Mutating a minibinder against an immunity protein 30 domain

A tyrosine, offering both an aromatic ring and a hydroxyl group, is the landmark of the binding site on this target, an immunity protein 30 domain-containing protein from Eubacteriales. The structures and binding effects described here are all computed, and none has been measured.

Target sequence: MIWKDAVFQALDAQKLFEDDAHRSRFKELTDCYAGASFFTKGLCKCMYLSCWDDEHFLIMLDMLNQLSLKANMNLDDMHENGELMAEEKTDYENHVMRLSCAFLMNQPFEKESLPEDLEPEGRYIIDRALEAAAVIDHVNGVENTPS

Starting binder, 94 residues: DDRRIIRRIARLLRRLYREVTPDEDERREVREAIFFAFIILIPHSNGRTPDVDEFDKGLEKHRRRLARITSPPELFEELMEIIERLVEEAREER

The two are predicted to dock like this:
Amino acid sequence: MIWKDAVFQALDAQKLFEDDAHRSRFKELTDCYAGASFFTKGLCKCMYLSCWDDEHFLIMLDMLNQLSLKANMNLDDMHENGELMAEEKTDYENHVMRLSCAFLMNQPFEKESLPEDLEPEGRYIIDRALEAAAVIDHVNGVENTPS
Amino acid sequence: DDRRIIRRIARLLRRLYREVTPDEDERREVREAIFFAFIILIPHSNGRTPDVDEFDKGLEKHRRRLARITSPPELFEELMEIIERLVEEAREER
Repeated sequence: MIWKDAVFQALDAQKLFEDDAHRSRFKELTDCYAGASFFTKGLCKCMYLSCWDDEHFLIMLDMLNQLSLKANMNLDDMHENGELMAEEKTDYENHVMRLSCAFLMNQPFEKESLPEDLEPEGRYIIDRALEAAAVIDHVNGVENTPS
Repeated sequence: DDRRIIRRIARLLRRLYREVTPDEDERREVREAIFFAFIILIPHSNGRTPDVDEFDKGLEKHRRRLARITSPPELFEELMEIIERLVEEAREER
């Protein structure tokens, strides 16, 4: 069994996909890039979150754009100084951008940094993404396991 | 200079994804192209090592897929020209 299929099976068995569309988008995206030299567990975590719906995909695009604009900056400074700058983003969208960046860099995300009044739907999505990220981290020892 | 190119790429990709592709198969191909485009722009962010053959194969794959999109193809062509230039510059600086 190759790593991408083991991850998909584990996420699906734990009912971590929100619906059939989320499942299909994730499978298609990971099928496209699994095995590539740039494909990491961090990128796979980003793929789970970005495939949630179109709005989360666009938030991920904005995160990637900002990292590209700041290519010469120390990414730890960006992460440690809080959220990536995102014009015209809500507080929730900024939190998702920060989570996406932490996933991409394979760095921890502190749930305690989220405000206590975060809307239940948003907290649910972030909690599910963190749960999926843990599953992704724990799938090891199979063919094509990424870094 | 590079910042202007990157901002242009981001605006084109957002416009393409949001405005151009109502068909789910086309949206899938655009999602995949977006990940490819930005991976070449963030060399240290996901732990990858540059691979010239992998870039060449990825570029050709996404070019063929995007050429079949029935949405405004000139937007795809502009995006692919920008990506091709960035790949060539990275190859020359290798």

That tyrosine is the target's Tyr33. The binder's second helix sets Phe35 against it and the target's Leu29, Leu43, Met47, Phe57 and Met60. The first helix runs along the target from Asp54 to Leu69, and the third reaches the target loop at Ala36, Ser37 and Phe38. Each round makes one mutation in the incumbent, the best binder so far, which stays unless a replacement is stated.

Round 1 tries p.Glu54Ala in the third helix, and predicted affinity falls. The glutamate lies against the target's Ala36, Ser37 and Phe38, hydrogen bonding to Ser37 and its backbone. Alanine's methyl group cannot make such bonds. The mutant yields no reliable model of the complex, so the loss of a polar anchor is only an inference.

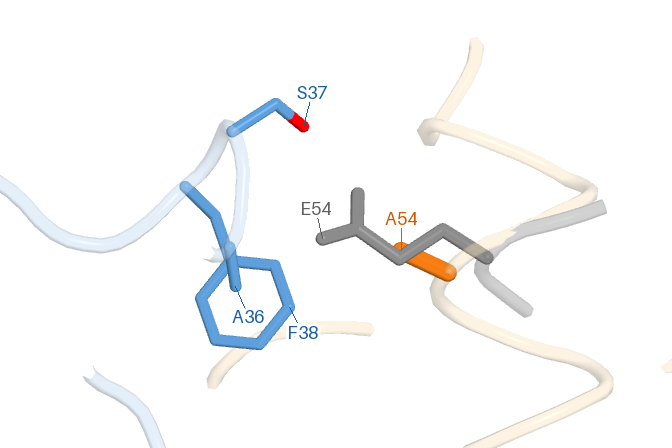
The p.Glu54Ala site by target Ala36, Ser37 and Phe38, with the old side chain gray, the new one orange and target residues blue, as in all close-ups. The close-ups each come from a single predicted structure, whose polar contacts are dashed; the discussion ignores those that don't recur across predictions.

Round 2 brings p.Tyr17Met to the first helix, with a negative predicted effect. The tyrosine hydrogen bonds to the target's Asp54 and rests against Asp54, Phe57 and Leu58. Methionine is hydrophobic but has neither ring nor hydroxyl. Its contacts are unknown, because this binder cannot be placed with confidence.

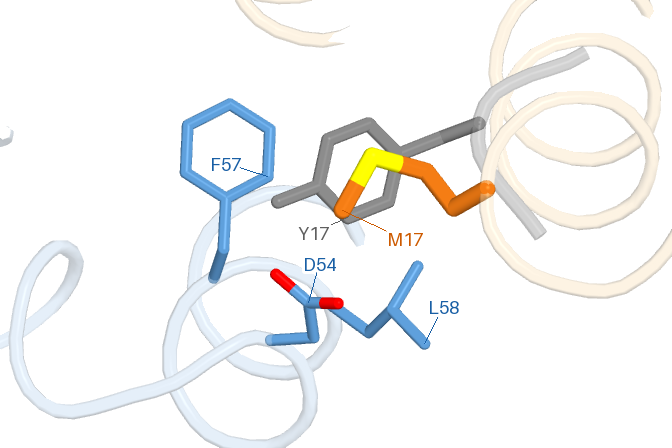
The p.Tyr17Met site beside target Asp54, Phe57 and Leu58.

With p.Tyr17Ile, round 3 gives what is expected to be a weaker binder. Isoleucine still touches the target's Asp54, Phe57 and Leu58, but the hydrogen bond is gone. The binder's Ile34 also leaves target Phe57, and its Arg48 leaves target Phe38. Both substitutions at position 17 suggest that hydrophobic bulk cannot stand in for tyrosine's ring and hydroxyl.

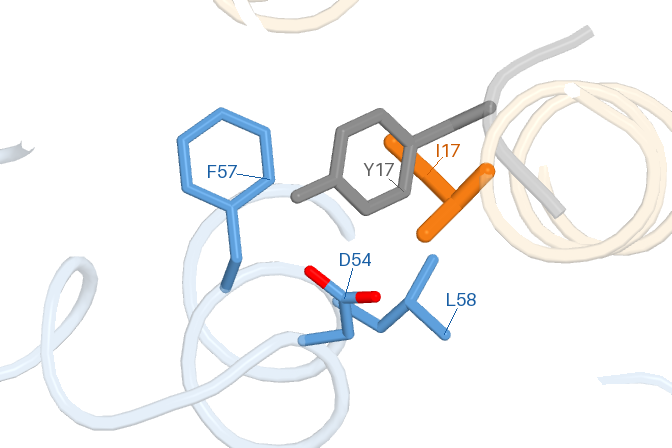
The p.Tyr17Ile site beside target Asp54, Phe57 and Leu58.

Round 4 introduces p.Asn46Arg in the second helix, and predicted affinity rises sharply. Asparagine only grazes the target's Phe38, Thr40 and Leu104, whereas the longer arginine hydrogen bonds to the backbone of target Ser68. Backbone carbonyls near the end of a helix often have room for another donor, which may explain the gain. The binder's Ile40 also meets target Phe38, while its Phe36, Ile42 and Arg48 give up some packing. This mutant becomes the incumbent.

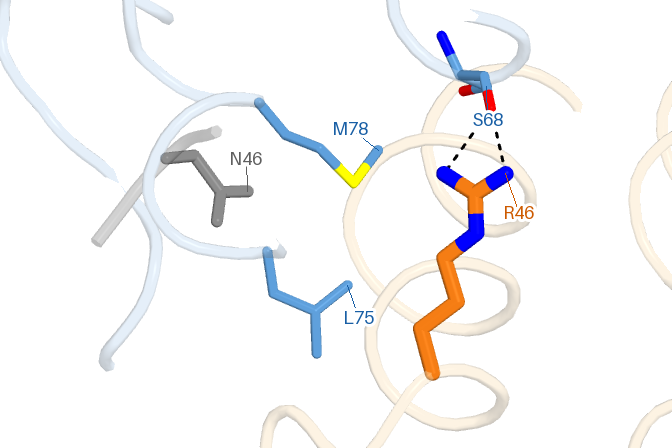
The p.Asn46Arg site with target Ser68, Leu75 and Met78, the old binder superimposed on the new pose.

In round 5, p.Gly58Met in the third helix has a strongly negative predicted effect. Glycine has no steady contact, while methionine reaches the target's Tyr33 and Phe38, and neighboring binder residues add packing there. However, the binder's Arg46 loses its hydrogen bond, its Phe38 leaves target Ser68, and its Ile40 leaves target Phe38. Added contact in one place may come at a cost in another.

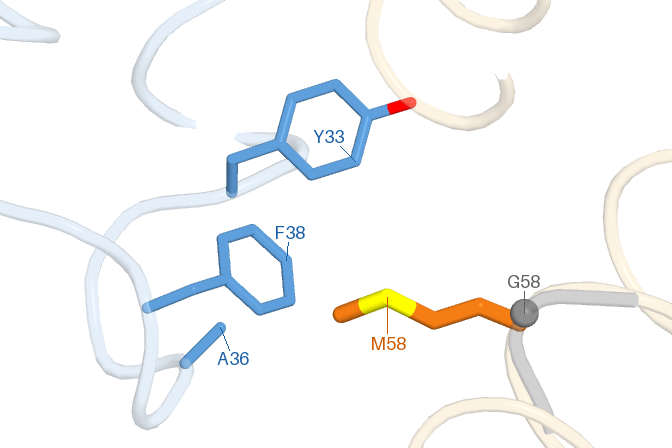
The p.Gly58Met site near target Tyr33, Ala36 and Phe38.

Round 6 tests p.Ala10Arg in the first helix, and predicted affinity drops. Alanine sits against the target's Asn65. Arginine instead touches target Met85 and forms salt bridges with Asp62 and Glu88, but comes close to the like charge of Lys89. The binder shifts, and its Arg7 parts from target Leu69. A small side chain probably lets this helix seat in a way that salt bridges cannot make up for.

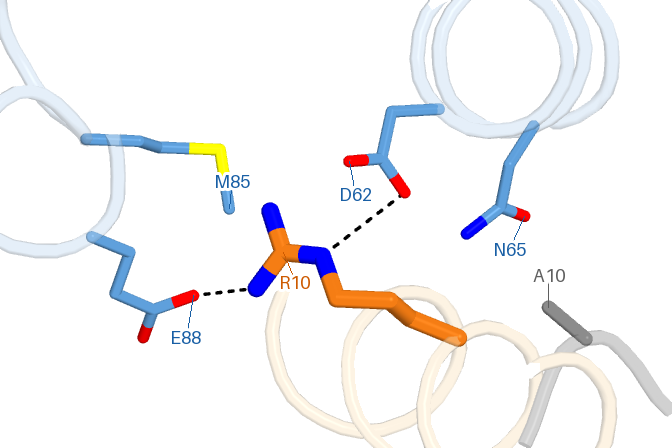
The p.Ala10Arg site with target Asp62, Asn65, Met85 and Glu88.

Round 7 makes p.Arg27Gln in the second helix, and the result is expected to be a stronger binder. A salt bridge with the target's Asp54 becomes a hydrogen bond to the same residue. Glutamine is shorter and has less flexibility to lose on binding, and it may fit more easily where the binder's Tyr17 also engages Asp54. The new incumbent carries both Arg46 and Gln27.

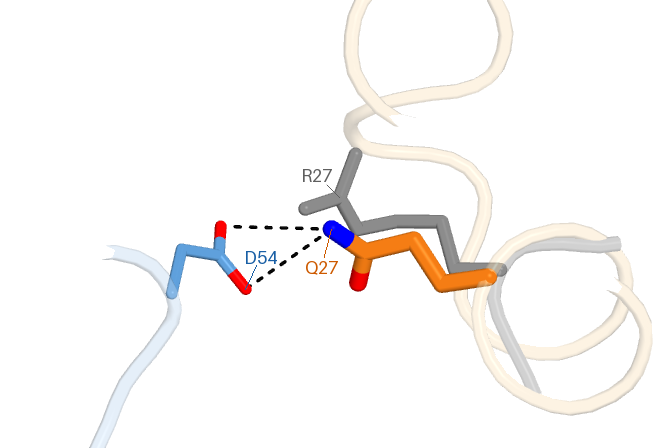
The p.Arg27Gln site beside target Asp54.

Round 8 returns to p.Gly58Met, now alongside Gln27, and predicted affinity is about unchanged. Methionine again touches the target's Tyr33 and Phe38, and this time the Arg46 hydrogen bond survives. The earlier penalty therefore seems to depend on context, though in neither background does the extra packing bring a predicted benefit. Glycine stays.

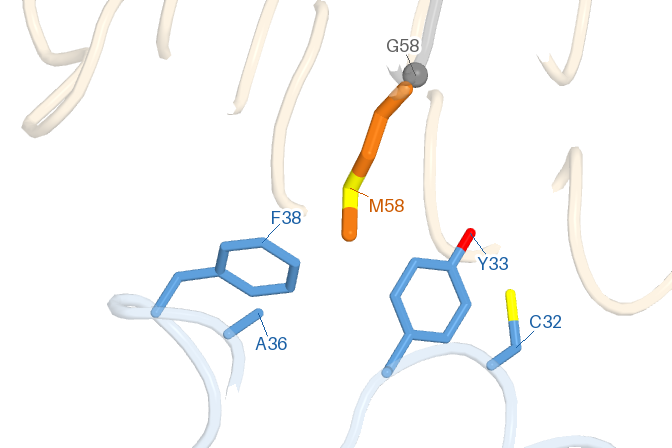
The p.Gly58Met site near target Cys32, Tyr33, Ala36 and Phe38.

Round 9 applies p.Asp2Asn at the start of the first helix, and predicted affinity falls steeply. Neither side chain has a steady target contact, so local contacts cannot explain this. Farther away, packing rearranges and the binder's Gln27 loses its bond to target Asp54. Negative charge often stabilizes the beginning of a helix, which is one possible role for the aspartate.

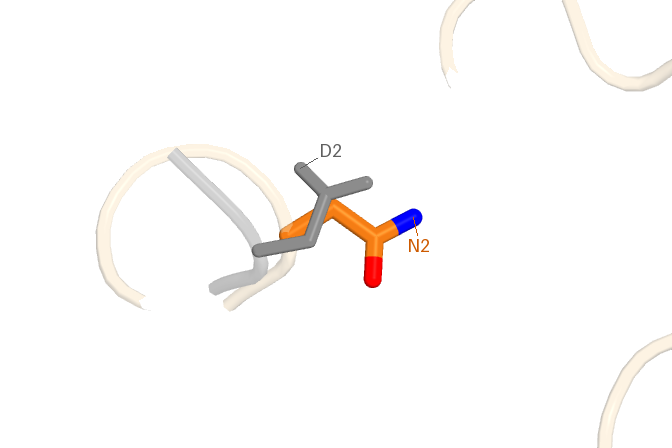
The p.Asp2Asn site, with no target residue close enough to be drawn.

In round 10, p.Ala10Arg is tried on the current incumbent and is expected to give a much weaker binder. Arginine trades the contact with target Asn65 for salt bridges to Asp62 and Glu87, again near Lys89. The binder moves once more, and its Arg3 and Arg7 no longer lean on target Leu69. Both attempts point to a need for a small residue here.

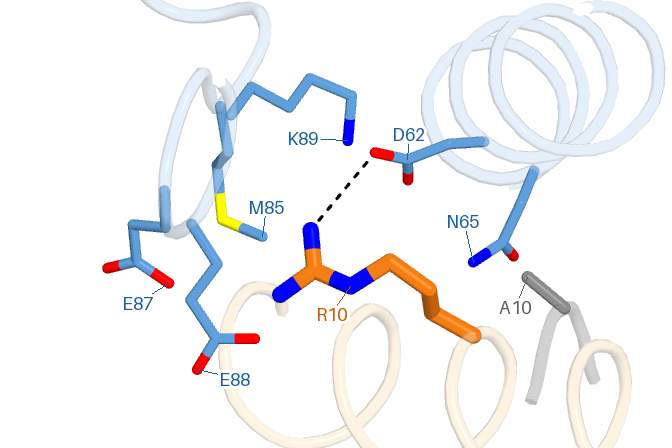
The p.Ala10Arg site with target Asp62, Asn65, Met85, Glu87, Glu88 and Lys89, the old binder superimposed on the new pose.

Round 11 tries p.Glu32Gln in the second helix, and the predicted effect is negative. Glutamine keeps the contact with the target's Cys32 and the backbone hydrogen bond to Tyr33, and adds a bond to the backbone of target Glu28. Yet the binder's Arg31 loses its salt bridge to Glu28, and Arg46 its bond to target Ser68. The glutamate's charge may help organize this arginine-rich helix.

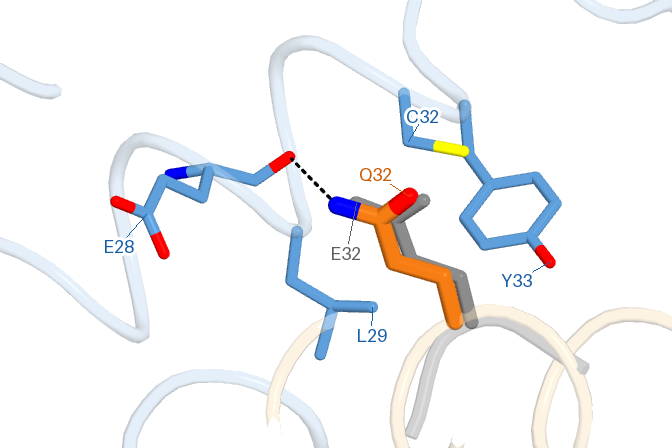
The p.Glu32Gln site with target Glu28, Leu29, Cys32 and Tyr33.

Round 12, p.Arg28Lys in the same helix, leaves predicted affinity essentially level. Either long, positive side chain lies against the target's Glu28, so the two appear interchangeable. The binder's Phe38 slips away from target Ser68 without evident cost. Arginine is retained.

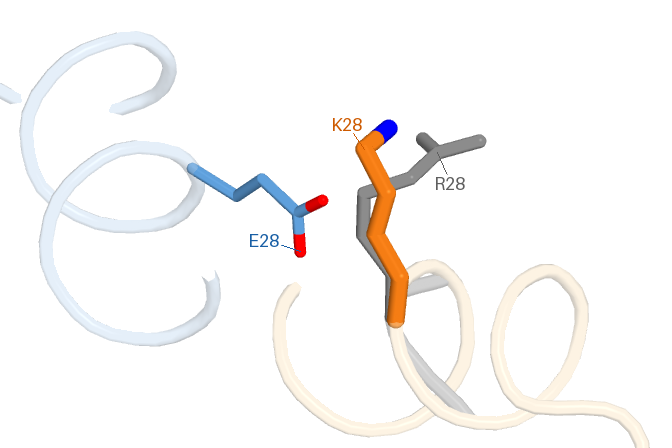
The p.Arg28Lys site beside target Glu28.

For p.Ile6Val in round 13, the predicted effect is neutral. Isoleucine in the first helix touches the target's Ser68 and Leu69, while valine, one carbon smaller, reaches only Leu69. Hydrophobic contact with the leucine seems to be enough, but the incumbent keeps isoleucine.

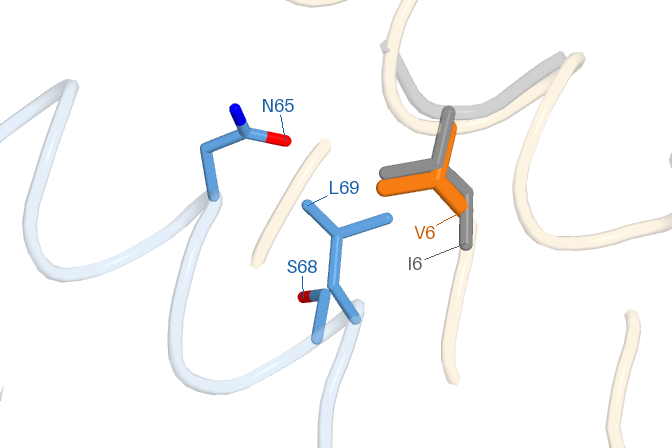
The p.Ile6Val site near target Asn65, Ser68 and Leu69.

Round 14 makes p.Glu32Ile, and predicted affinity falls a long way. Isoleucine preserves the glutamate's contacts and adds packing against the target's Tyr33, but the binder shifts and Gln27 loses its bond to target Asp54. Both replacements at position 32 remove a negative charge, which may be their shared problem. Isoleucine's branching close to the backbone could add to it.

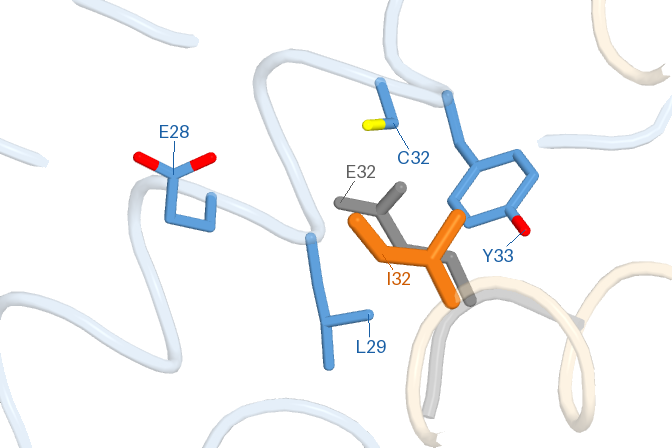
The p.Glu32Ile site with target Glu28, Leu29, Cys32 and Tyr33.

In round 15, p.Ile40Thr in the second helix is expected to make a far weaker binder. Threonine still touches the target's Phe38, but offers the ring a smaller, more polar surface. The binding position changes, and the hydrogen bonds from the binder's Gln27 and Arg46 both disappear. A fully hydrophobic side chain here probably helps hold the helix in place.

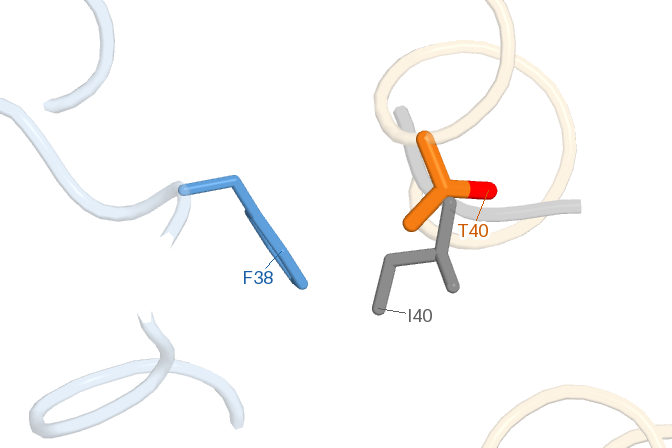
The p.Ile40Thr site beside target Phe38.

Round 16 introduces p.Phe36Pro, with a large negative predicted effect. The binder's Phe36 takes part in a backbone hydrogen bond with the target's Tyr33. Proline lacks a backbone amide hydrogen and tends to kink helices, so it may distort the stretch next to the binder's Phe35. No dependable model of the complex emerges to confirm this.

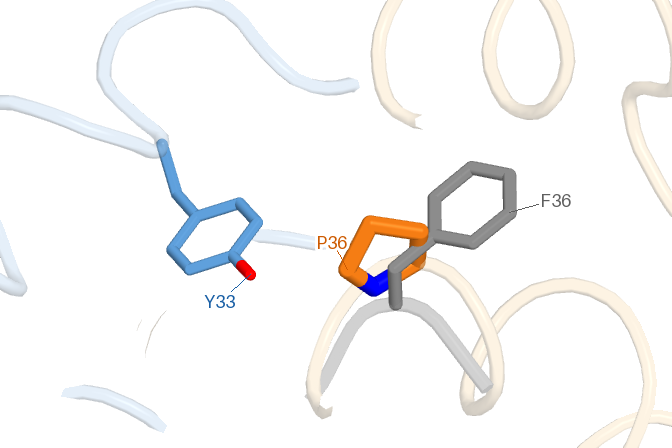
The p.Phe36Pro site beside target Tyr33.

With p.Arg3Phe in the first helix, round 17 sees predicted affinity plunge. Arginine lies along the target's Leu69 and hydrogen bonds to its backbone, despite the like charge of Lys70 nearby. Phenylalanine touches target Leu69, Ala71 and Asn72, but cannot donate that bond. A donor seems to suit the end of this target helix better than added hydrophobic surface.

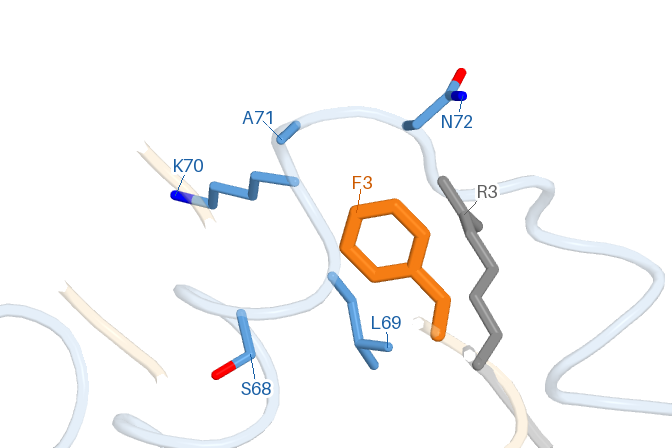
The p.Arg3Phe site with target Ser68, Leu69, Lys70, Ala71 and Asn72.

The best design overall is the incumbent from round 7, carrying p.Asn46Arg and p.Arg27Gln. It is expected to be a much stronger binder than the starting design, and its interface is modelled with confidence.

Final binder: DDRRIIRRIARLLRRLYREVTPDEDEQREVREAIFFAFIILIPHSRGRTPDVDEFDKGLEKHRRRLARITSPPELFEELMEIIERLVEEAREER

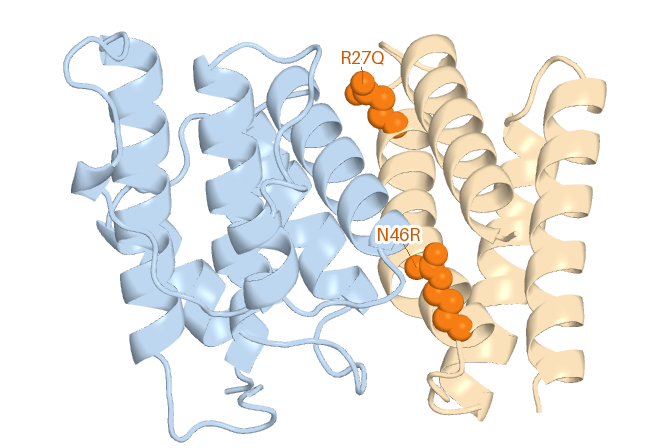
The whole final complex, with the target pale blue, the binder pale orange and the side chains that differ from the start as orange spheres.

For this target, the predictions favor a hydrophobic center with well-placed hydrogen bonds around it. The binder's Phe35 fills the patch beside target Tyr33, while its Ile34 and Phe38 cover target Phe57, Leu61 and Leu64. These three binder residues are never mutated, so their importance is inferred from contacts. Binder position 40 does better with a hydrophobic side chain against target Phe38.

Around that center, the predictions favor binder Tyr17 and a neutral Gln27 at target Asp54, binder Glu54 at target Ser37, and arginines at binder positions 46 and 3 to reach the backbone of target Ser68 and Leu69. Binder position 10 is best kept small, and positions 2 and 32 acidic, while positions 6 and 28 tolerate the conservative swaps tried. The predictions argue against proline in the second helix, against exchanging hydrogen-bonding side chains for hydrophobic ones, and against adding bulk or salt bridges that unseat the rest of the interface.